# A nanobody against an arsenite methyltransferase, one mutation at a time

The target was a bacterial arsenite S-adenosylmethyltransferase, an enzyme that attaches methyl groups to arsenic. The binder was a 125-residue nanobody.

Target sequence, possibly one domain of the enzyme: MGDWSIRLTGTQPIPREWIGDVANQNVLCLAGGGGHQGPILAAAGANVTVFDLSEQQLAIDTRVADENNLAIDTVIGDMRDLSCFADQTFDLIINPCSTNFCPDVLPVWREAFRVLKNGGRLVAGVINPINYLFDAPAMDRGEFVVKHKIPYSDLDLPAEERDVTLGPERPIDFGHTLADLLGGQLEAGFQLTDLMEDRWGGDDPLSEKIATFIATRAVRPAG

Starting nanobody: DVQLVESGGGSVQAGGSLRLSCAASGKDFDPIQMGWFRQAPGKEREGVAAGLFDPVLTYYADSVKGRFTVSLDNAENTVYLQMNSLKPEDTALYYCAALQSYAGDPLDPDEYDYWGQGTQVTVSS

Predicted complex (target, then binder):
Amino acid sequence: MGDWSIRLTGTQPIPREWIGDVANQNVLCLAGGGGHQGPILAAAGANVTVFDLSEQQLAIDTRVADENNLAIDTVIGDMRDLSCFADQTFDLIINPCSTNFCPDVLPVWREAFRVLKNGGRLVAGVINPINYLFDAPAMDRGEFVVKHKIPYSDLDLPAEERDVTLGPERPIDFGHTLADLLGGQLEAGFQLTDLMEDRWGGDDPLSEKIATFIATRAVRPAG
Amino acid sequence: DVQLVESGGGSVQAGGSLRLSCAASGKDFDPIQMGWFRQAPGKEREGVAAGLFDPVLTYYADSVKGRFTVSLDNAENTVYLQMNSLKPEDTALYYCAALQSYAGDPLDPDEYDYWGQGTQVTVSS
Repeated sequence: MGDWSIRLTGTQPIPREWIGDVANQNVLCLAGGGGHQGPILAAAGANVTVFDLSEQQLAIDTRVADENNLAIDTVIGDMRDLSCFADQTFDLIINPCSTNFCPDVLPVWREAFRVLKNGGRLVAGVINPINYLFDAPAMDRGEFVVKHKIPYSDLDLPAEERDVTLGPERPIDFGHTLADLLGGQLEAGFQLTDLMEDRWGGDDPLSEKIATFIATRAVRPAG
Repeated sequence: DVQLVESGGGSVQAGGSLRLSCAASGKDFDPIQMGWFRQAPGKEREGVAAGLFDPVLTYYADSVKGRFTVSLDNAENTVYLQMNSLKPEDTALYYCAALQSYAGDPLDPDEYDYWGQGTQVTVSS
């Protein structure tokens, strides 16, 4: 269960103390497909379930686990609906940046709270909504031109711009308010215990000025 | 200033072996995922093998599984590719790539931010 780290945001690992010892704990990697956090936590000794909307991403988790002699479970589904899990099933939920692909995050936090045990913790990465305030082409040139308001949705773009900007393979992005991203966890019943700021990797003009990612640790209070 | 430097390419006969290495360097550059990609003449670049550093977890394309082994040296930010039982269809320009974040698909070249210049591998029949 030795040396491991989890990243849920751009560049920084989550502090080990946020997660603690995961050996023999039930861990949900929520919207965590892609062969990363799930296999890492399985190697650390956790009983891991990876939940994701994408069958392709989950197949990668299975392949990584098999090739490294790890056991994980995968479940296909929408993170707003965890009805396939009983109340108070998990000790820990790991949620990498994924709420930007979800049109409504409040159900995500309510479902996460429901499936966590008392004393269980949610560790989540989210994209700072500030990322969605600016004109994307101008940002590529290093210019900060305010174009949008928060909350933001790609679906609100003019049809011409949406077709050029999004392309056939690009997922729809939503920029949620901080009230929904952070306040929503509190409203679901969590106690927020920790917060970390992070940035995009590489040369990112906005990250030079402000945190572009936020990570939180939230606890379901003991009953 | 990030640099990825591949070495170990060359020519071998079918059934032979080669070992590629790729060292990543740069100020404050700490990649968590590195991979090997290849591009044969007239083909698109494709993923061959990849690995995470912490812990070391590896992933292979079906076409190379059982013949190629990727290994990682966390302390040196270095990835290796041991290529055994080489076939003429393995002939390609082999690239090293790296990320400071997780790829959504570890073998998708479009996911990687940093690239080496490539090293040629030629397998004759």

Residues are numbered sequentially along each chain, rather than by an antibody scheme. The site on the target spanned an N-terminal loop containing W4 and R7, a stretch running from H36 in a loop into a helix with P39 and I40, and a helical face from I60 to N68.

All the structures and binding effects described here came from computer prediction, not from experiments at the bench. Each candidate added a single nanobody mutation to the best design so far and was compared with it.

## The target's N-terminal loop

The first candidate carried D30G in CDR1, where the aspartate formed a salt bridge with the target's R7. The predicted effect was strongly negative, and the mutation was dropped. The model could no longer place the nanobody with confidence. Glycine both removes the side chain and loosens the backbone, so an unsettled CDR1 may have mattered more than the missing charge.

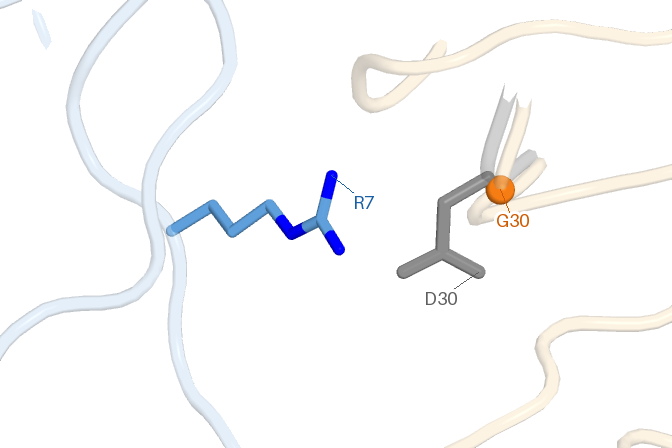
D30G near the target's R7, overlaid on the earlier pose, with the old side chain in gray, the new one in orange and target residues in blue. Only one of the repeated predictions is pictured each time, with dashes for its possible hydrogen bonds; the text counts only contacts that most of the models share.

D54L changed a CDR2 aspartate that only grazed the target's W4, S5 and I40. This candidate was a far poorer predicted binder and was set aside. It had no reliable pose, which such light contacts do not explain. Aspartate often stabilizes turns by hydrogen bonding to nearby backbone, a job leucine cannot do.

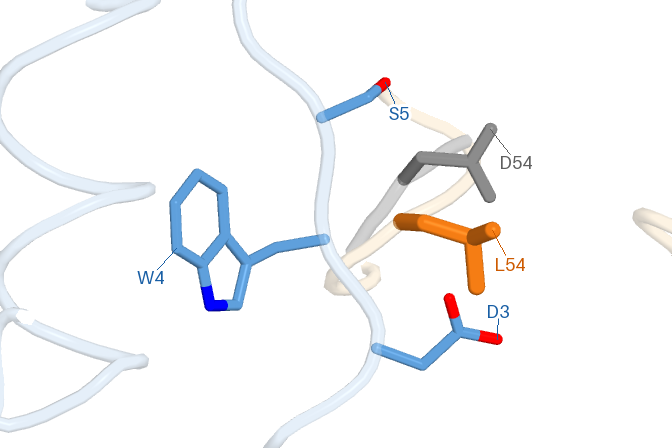
D54L with the target's D3, W4 and S5.

## CDR3, CDR2 and the middle of the site

In CDR3, Y102P replaced a tyrosine that lay against the target's R7, H36 and Q37 and hydrogen bonded to the R7 backbone. The candidate was predicted to bind more tightly and became the best design so far. Proline kept only the packing against R7 and H36. Elsewhere, the binder's Q100 gained contact with the target's T11, while the binder's K65 stopped packing against E67. Proline restricts the backbone, and holding CDR3 in a suitable shape may have been worth more than the lost contacts.

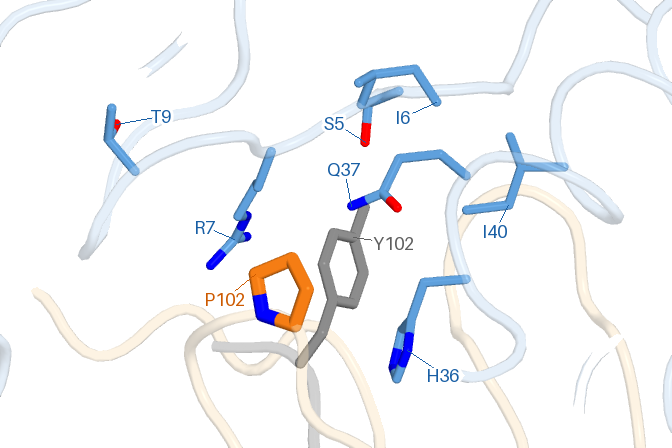
Y102P with nearby target residues, including R7, H36, Q37 and I40.

Next came P55A, at a CDR2 proline resting on the target's W4 and I40. It scored below the best design so far and was not kept. Alanine made no consistent contact. Farther away, the target's R63 lost its bonds to the binder's Y60 and D62 and formed a salt bridge with the binder's D105. The proline ring probably supplied both a nonpolar surface and a firm turn.

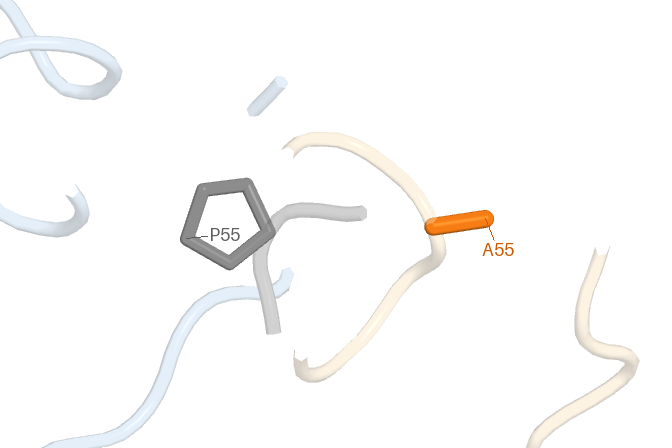
P55A, with the old binder overlaid on the new pose and no target residue close enough to draw.

G104K put a lysine in CDR3 where a glycine brushed past the target's G34, H36, Q57 and I60. The mutation was expected to reduce affinity sharply and was discarded. No confident arrangement of the complex emerged. A glycine with few contacts need not mark free space: the long, charged lysine may not have fitted, or the loop may have needed backbone angles that glycine adopts most easily.

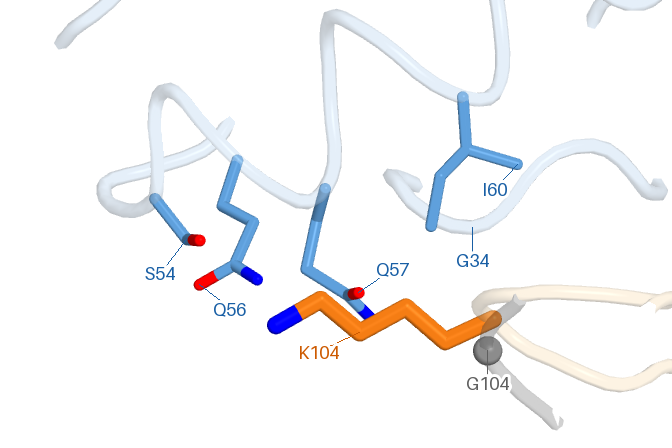
G104K overlaid on the earlier pose, with the target's G34, S54, Q56, Q57 and I60.

## Side chains facing R7 and R63

Back in CDR1, I32L altered an isoleucine that packed against the target's R7. The predicted effect was positive, so I32L joined Y102P in the best design so far. Leucine touched H36 as well as R7, and the binder's K65 no longer sat near the similarly charged R63 of the target. Leucine branches one carbon farther from the backbone than isoleucine, which likely helped it span both partners.

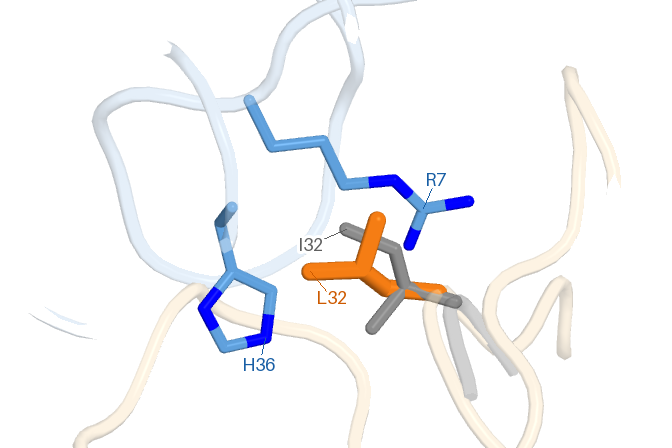
I32L with the target's R7 and H36.

Y59P exchanged a CDR2 tyrosine lying on the target's helical residues R63 and V64. This candidate scored far below the best design so far and went no further. The prediction gave no dependable pose. Position 59 normally lies in a nanobody β-strand, and proline, lacking a backbone NH, may have distorted the strand that ran along the target's helix.

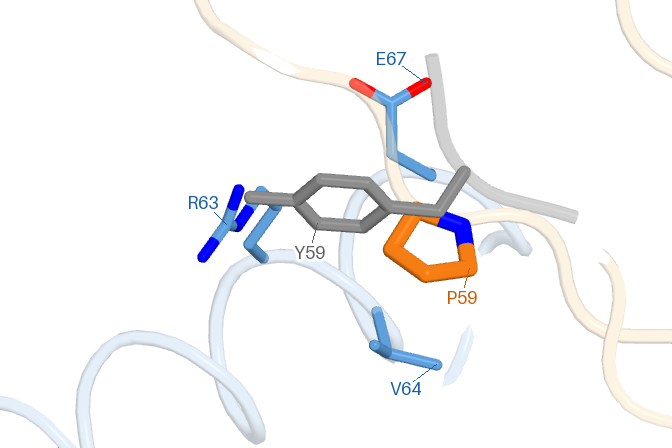
Y59P with the target's R63, V64 and E67.

## Around H36 and R7

The next candidate, Q33H, changed a CDR1 glutamine that hydrogen bonded to the target's H36. It was predicted to bind much more weakly and was dropped. The new histidine found no lasting partner, and the binder's L52 also lost contact with H36. Histidine can form hydrogen bonds, but its rigid ring probably could not reproduce the reach and angle of glutamine's amide.

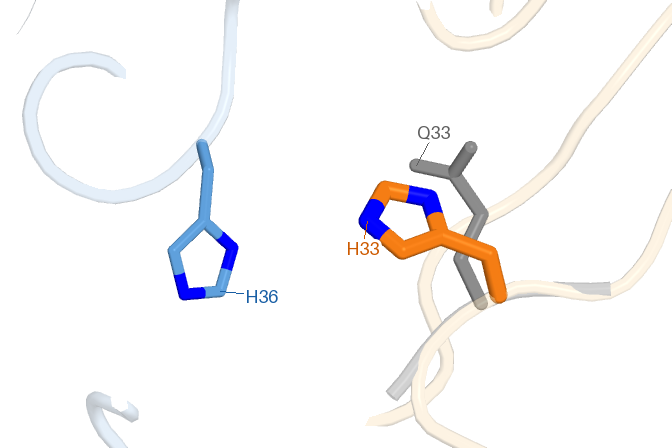
Q33H with the target's H36.

L52A shortened a CDR2 leucine that sat against the target's H36 and I40. The result was a much poorer predicted binder, and leucine stayed. Alanine had no steady contact with the target, while the binder's D54 ended up near the target's D3, pairing two negative charges. The mutation likely left a gap in the nonpolar middle of the interface.

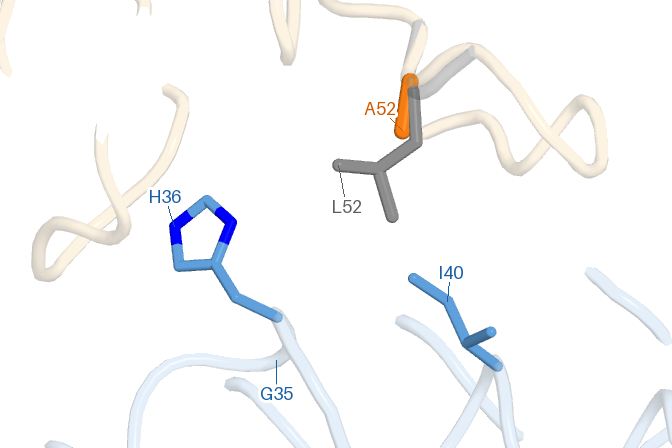
L52A with the target's G35, H36 and I40.

L32Y revisited the CDR1 position where leucine now touched the target's R7 and H36. It was expected to reduce affinity and was not carried forward. Tyrosine kept both contacts and even added a hydrogen bond to H36, so the contacts alone do not account for the result. With leucine ahead of both isoleucine and tyrosine, fit seemed to count for more here than bulk or an extra bond.

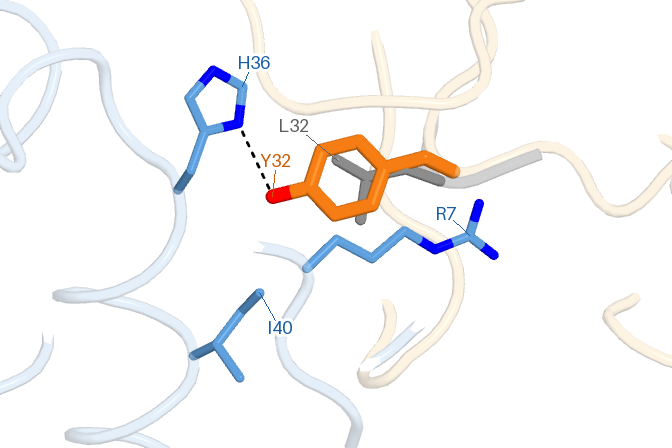
L32Y with the target's R7, H36 and I40.

D30E lengthened the CDR1 aspartate, which by now held the target's R7 through both a salt bridge and a backbone hydrogen bond. The predicted effect was roughly neutral, and the design kept aspartate. Glutamate retained the hydrogen bond but not the salt bridge, and the binder's K65 returned close to the target's R63. The salt bridge therefore looked dispensable, suggesting that glycine's earlier cost had more to do with loop shape or the loss of an acidic side chain altogether.

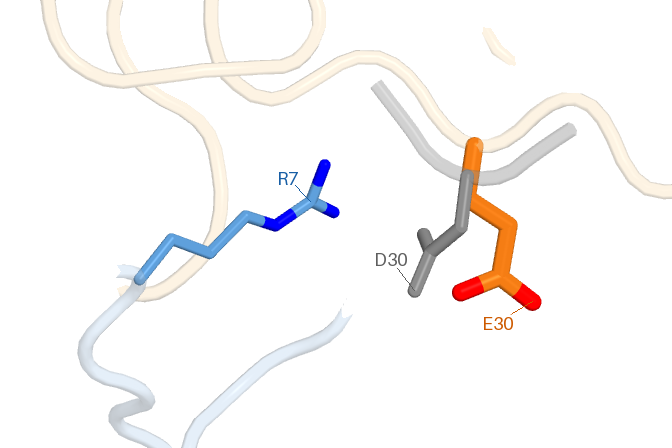
D30E with the target's R7.

## CDR2 along the helices

Y59L tried another substitute for the tyrosine lying on the target's R63 and V64. This candidate scored above the best design so far and took its place. Leucine held both contacts and added E67, although the binder's K65 again sat near R63 and the binder's Y114 lost contact with the target's G202. Leucine probably nestled better against valine and the carbon stems of the charged residues, while preserving the strand as proline could not.

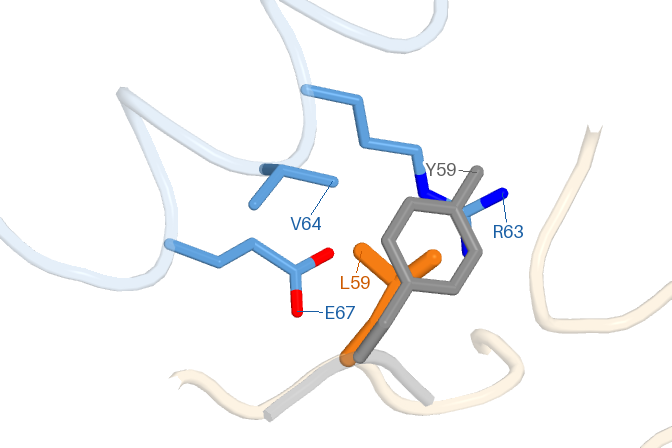
Y59L with the target's R63, V64 and E67.

L57V trimmed a CDR2 leucine that packed against the target's P39, I40 and N68. The candidate was predicted to bind far more weakly and was set aside. Valine reached only N68. The binder's D54 and P55 picked up contacts with the target's D3 and A43, respectively, but the binder's L32 and P102 both left H36. The shorter side chain apparently could not bridge the helices, allowing the pose to shift.

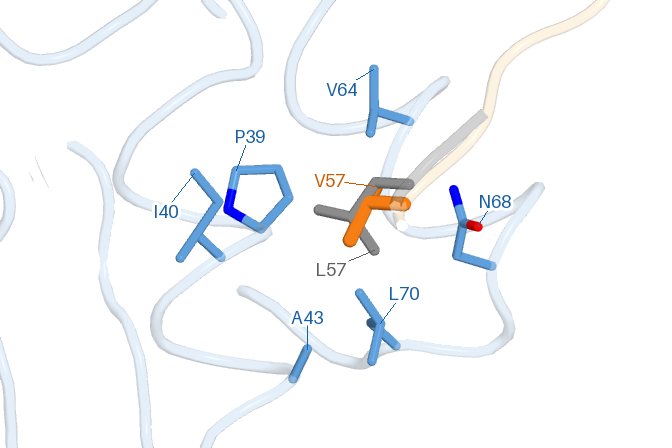
L57V with nearby target residues, including P39, I40 and N68.

L57Y placed a larger side chain at the same position, again replacing leucine against the target's P39, I40 and N68. Its predicted effect was strongly negative, and leucine remained. Tyrosine kept those partners, added V64 and L70, and hydrogen bonded to the P39 backbone. Its neighbors in the binder lost out: L52 left the target's I40, L59 left V64, and D54 lost a backbone hydrogen bond with S5. The ring may have wedged the rest of CDR2 away from the surface.

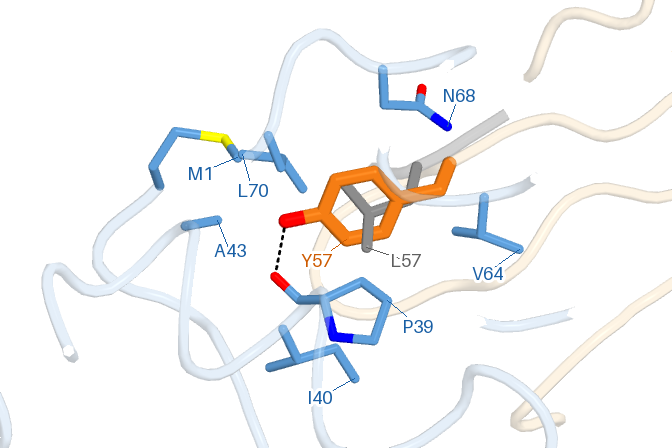
L57Y with nearby target residues, including P39, I40, V64, N68 and L70.

## What the target wants from a binder

The best design overall carried I32L/Y59L/Y102P. It was a far better predicted binder than the starting nanobody, with a confidently modelled interface.

Final nanobody: DVQLVESGGGSVQAGGSLRLSCAASGKDFDPLQMGWFRQAPGKEREGVAAGLFDPVLTLYADSVKGRFTVSLDNAENTVYLQMNSLKPEDTALYYCAALQSPAGDPLDPDEYDYWGQGTQVTVSS

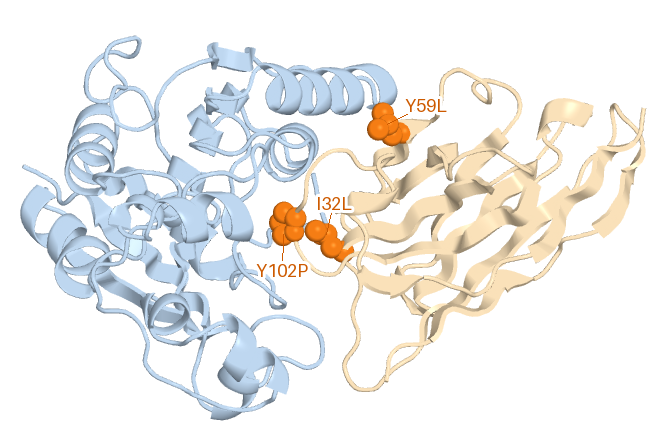
The final complex, with the target in pale blue, the nanobody in pale orange and the side chains that differ from the start as orange spheres.

Around the target's R7 and H36, the predictions favored compact nonpolar residues in the binder, namely leucine at 32 and proline at 102, alongside glutamine at 33 to hydrogen bond with H36. Position 30 accepted either acidic residue.

Across the target's W4, P39, I40 and the R63 to N68 face, they favored leucines at binder positions 52, 57 and 59 and proline at 55. Position 57 was especially sensitive to size, with both a smaller and a larger side chain faring much worse. Backbone hydrogen bonds involving the binder's T58, Y60, Q100 and A103 also lined the interface, though those positions were not varied.

The predictions argued against shrinking the packing residues to alanine, placing tyrosine at 32 or 57, or swapping Q33 for histidine. They also disfavored changes likely to disturb the backbone: glycine at 30, proline at 59, and the replacements tried for the lightly contacting D54 and G104. Overall, they favored well-fitted side chains on steady loops over simply adding contacts.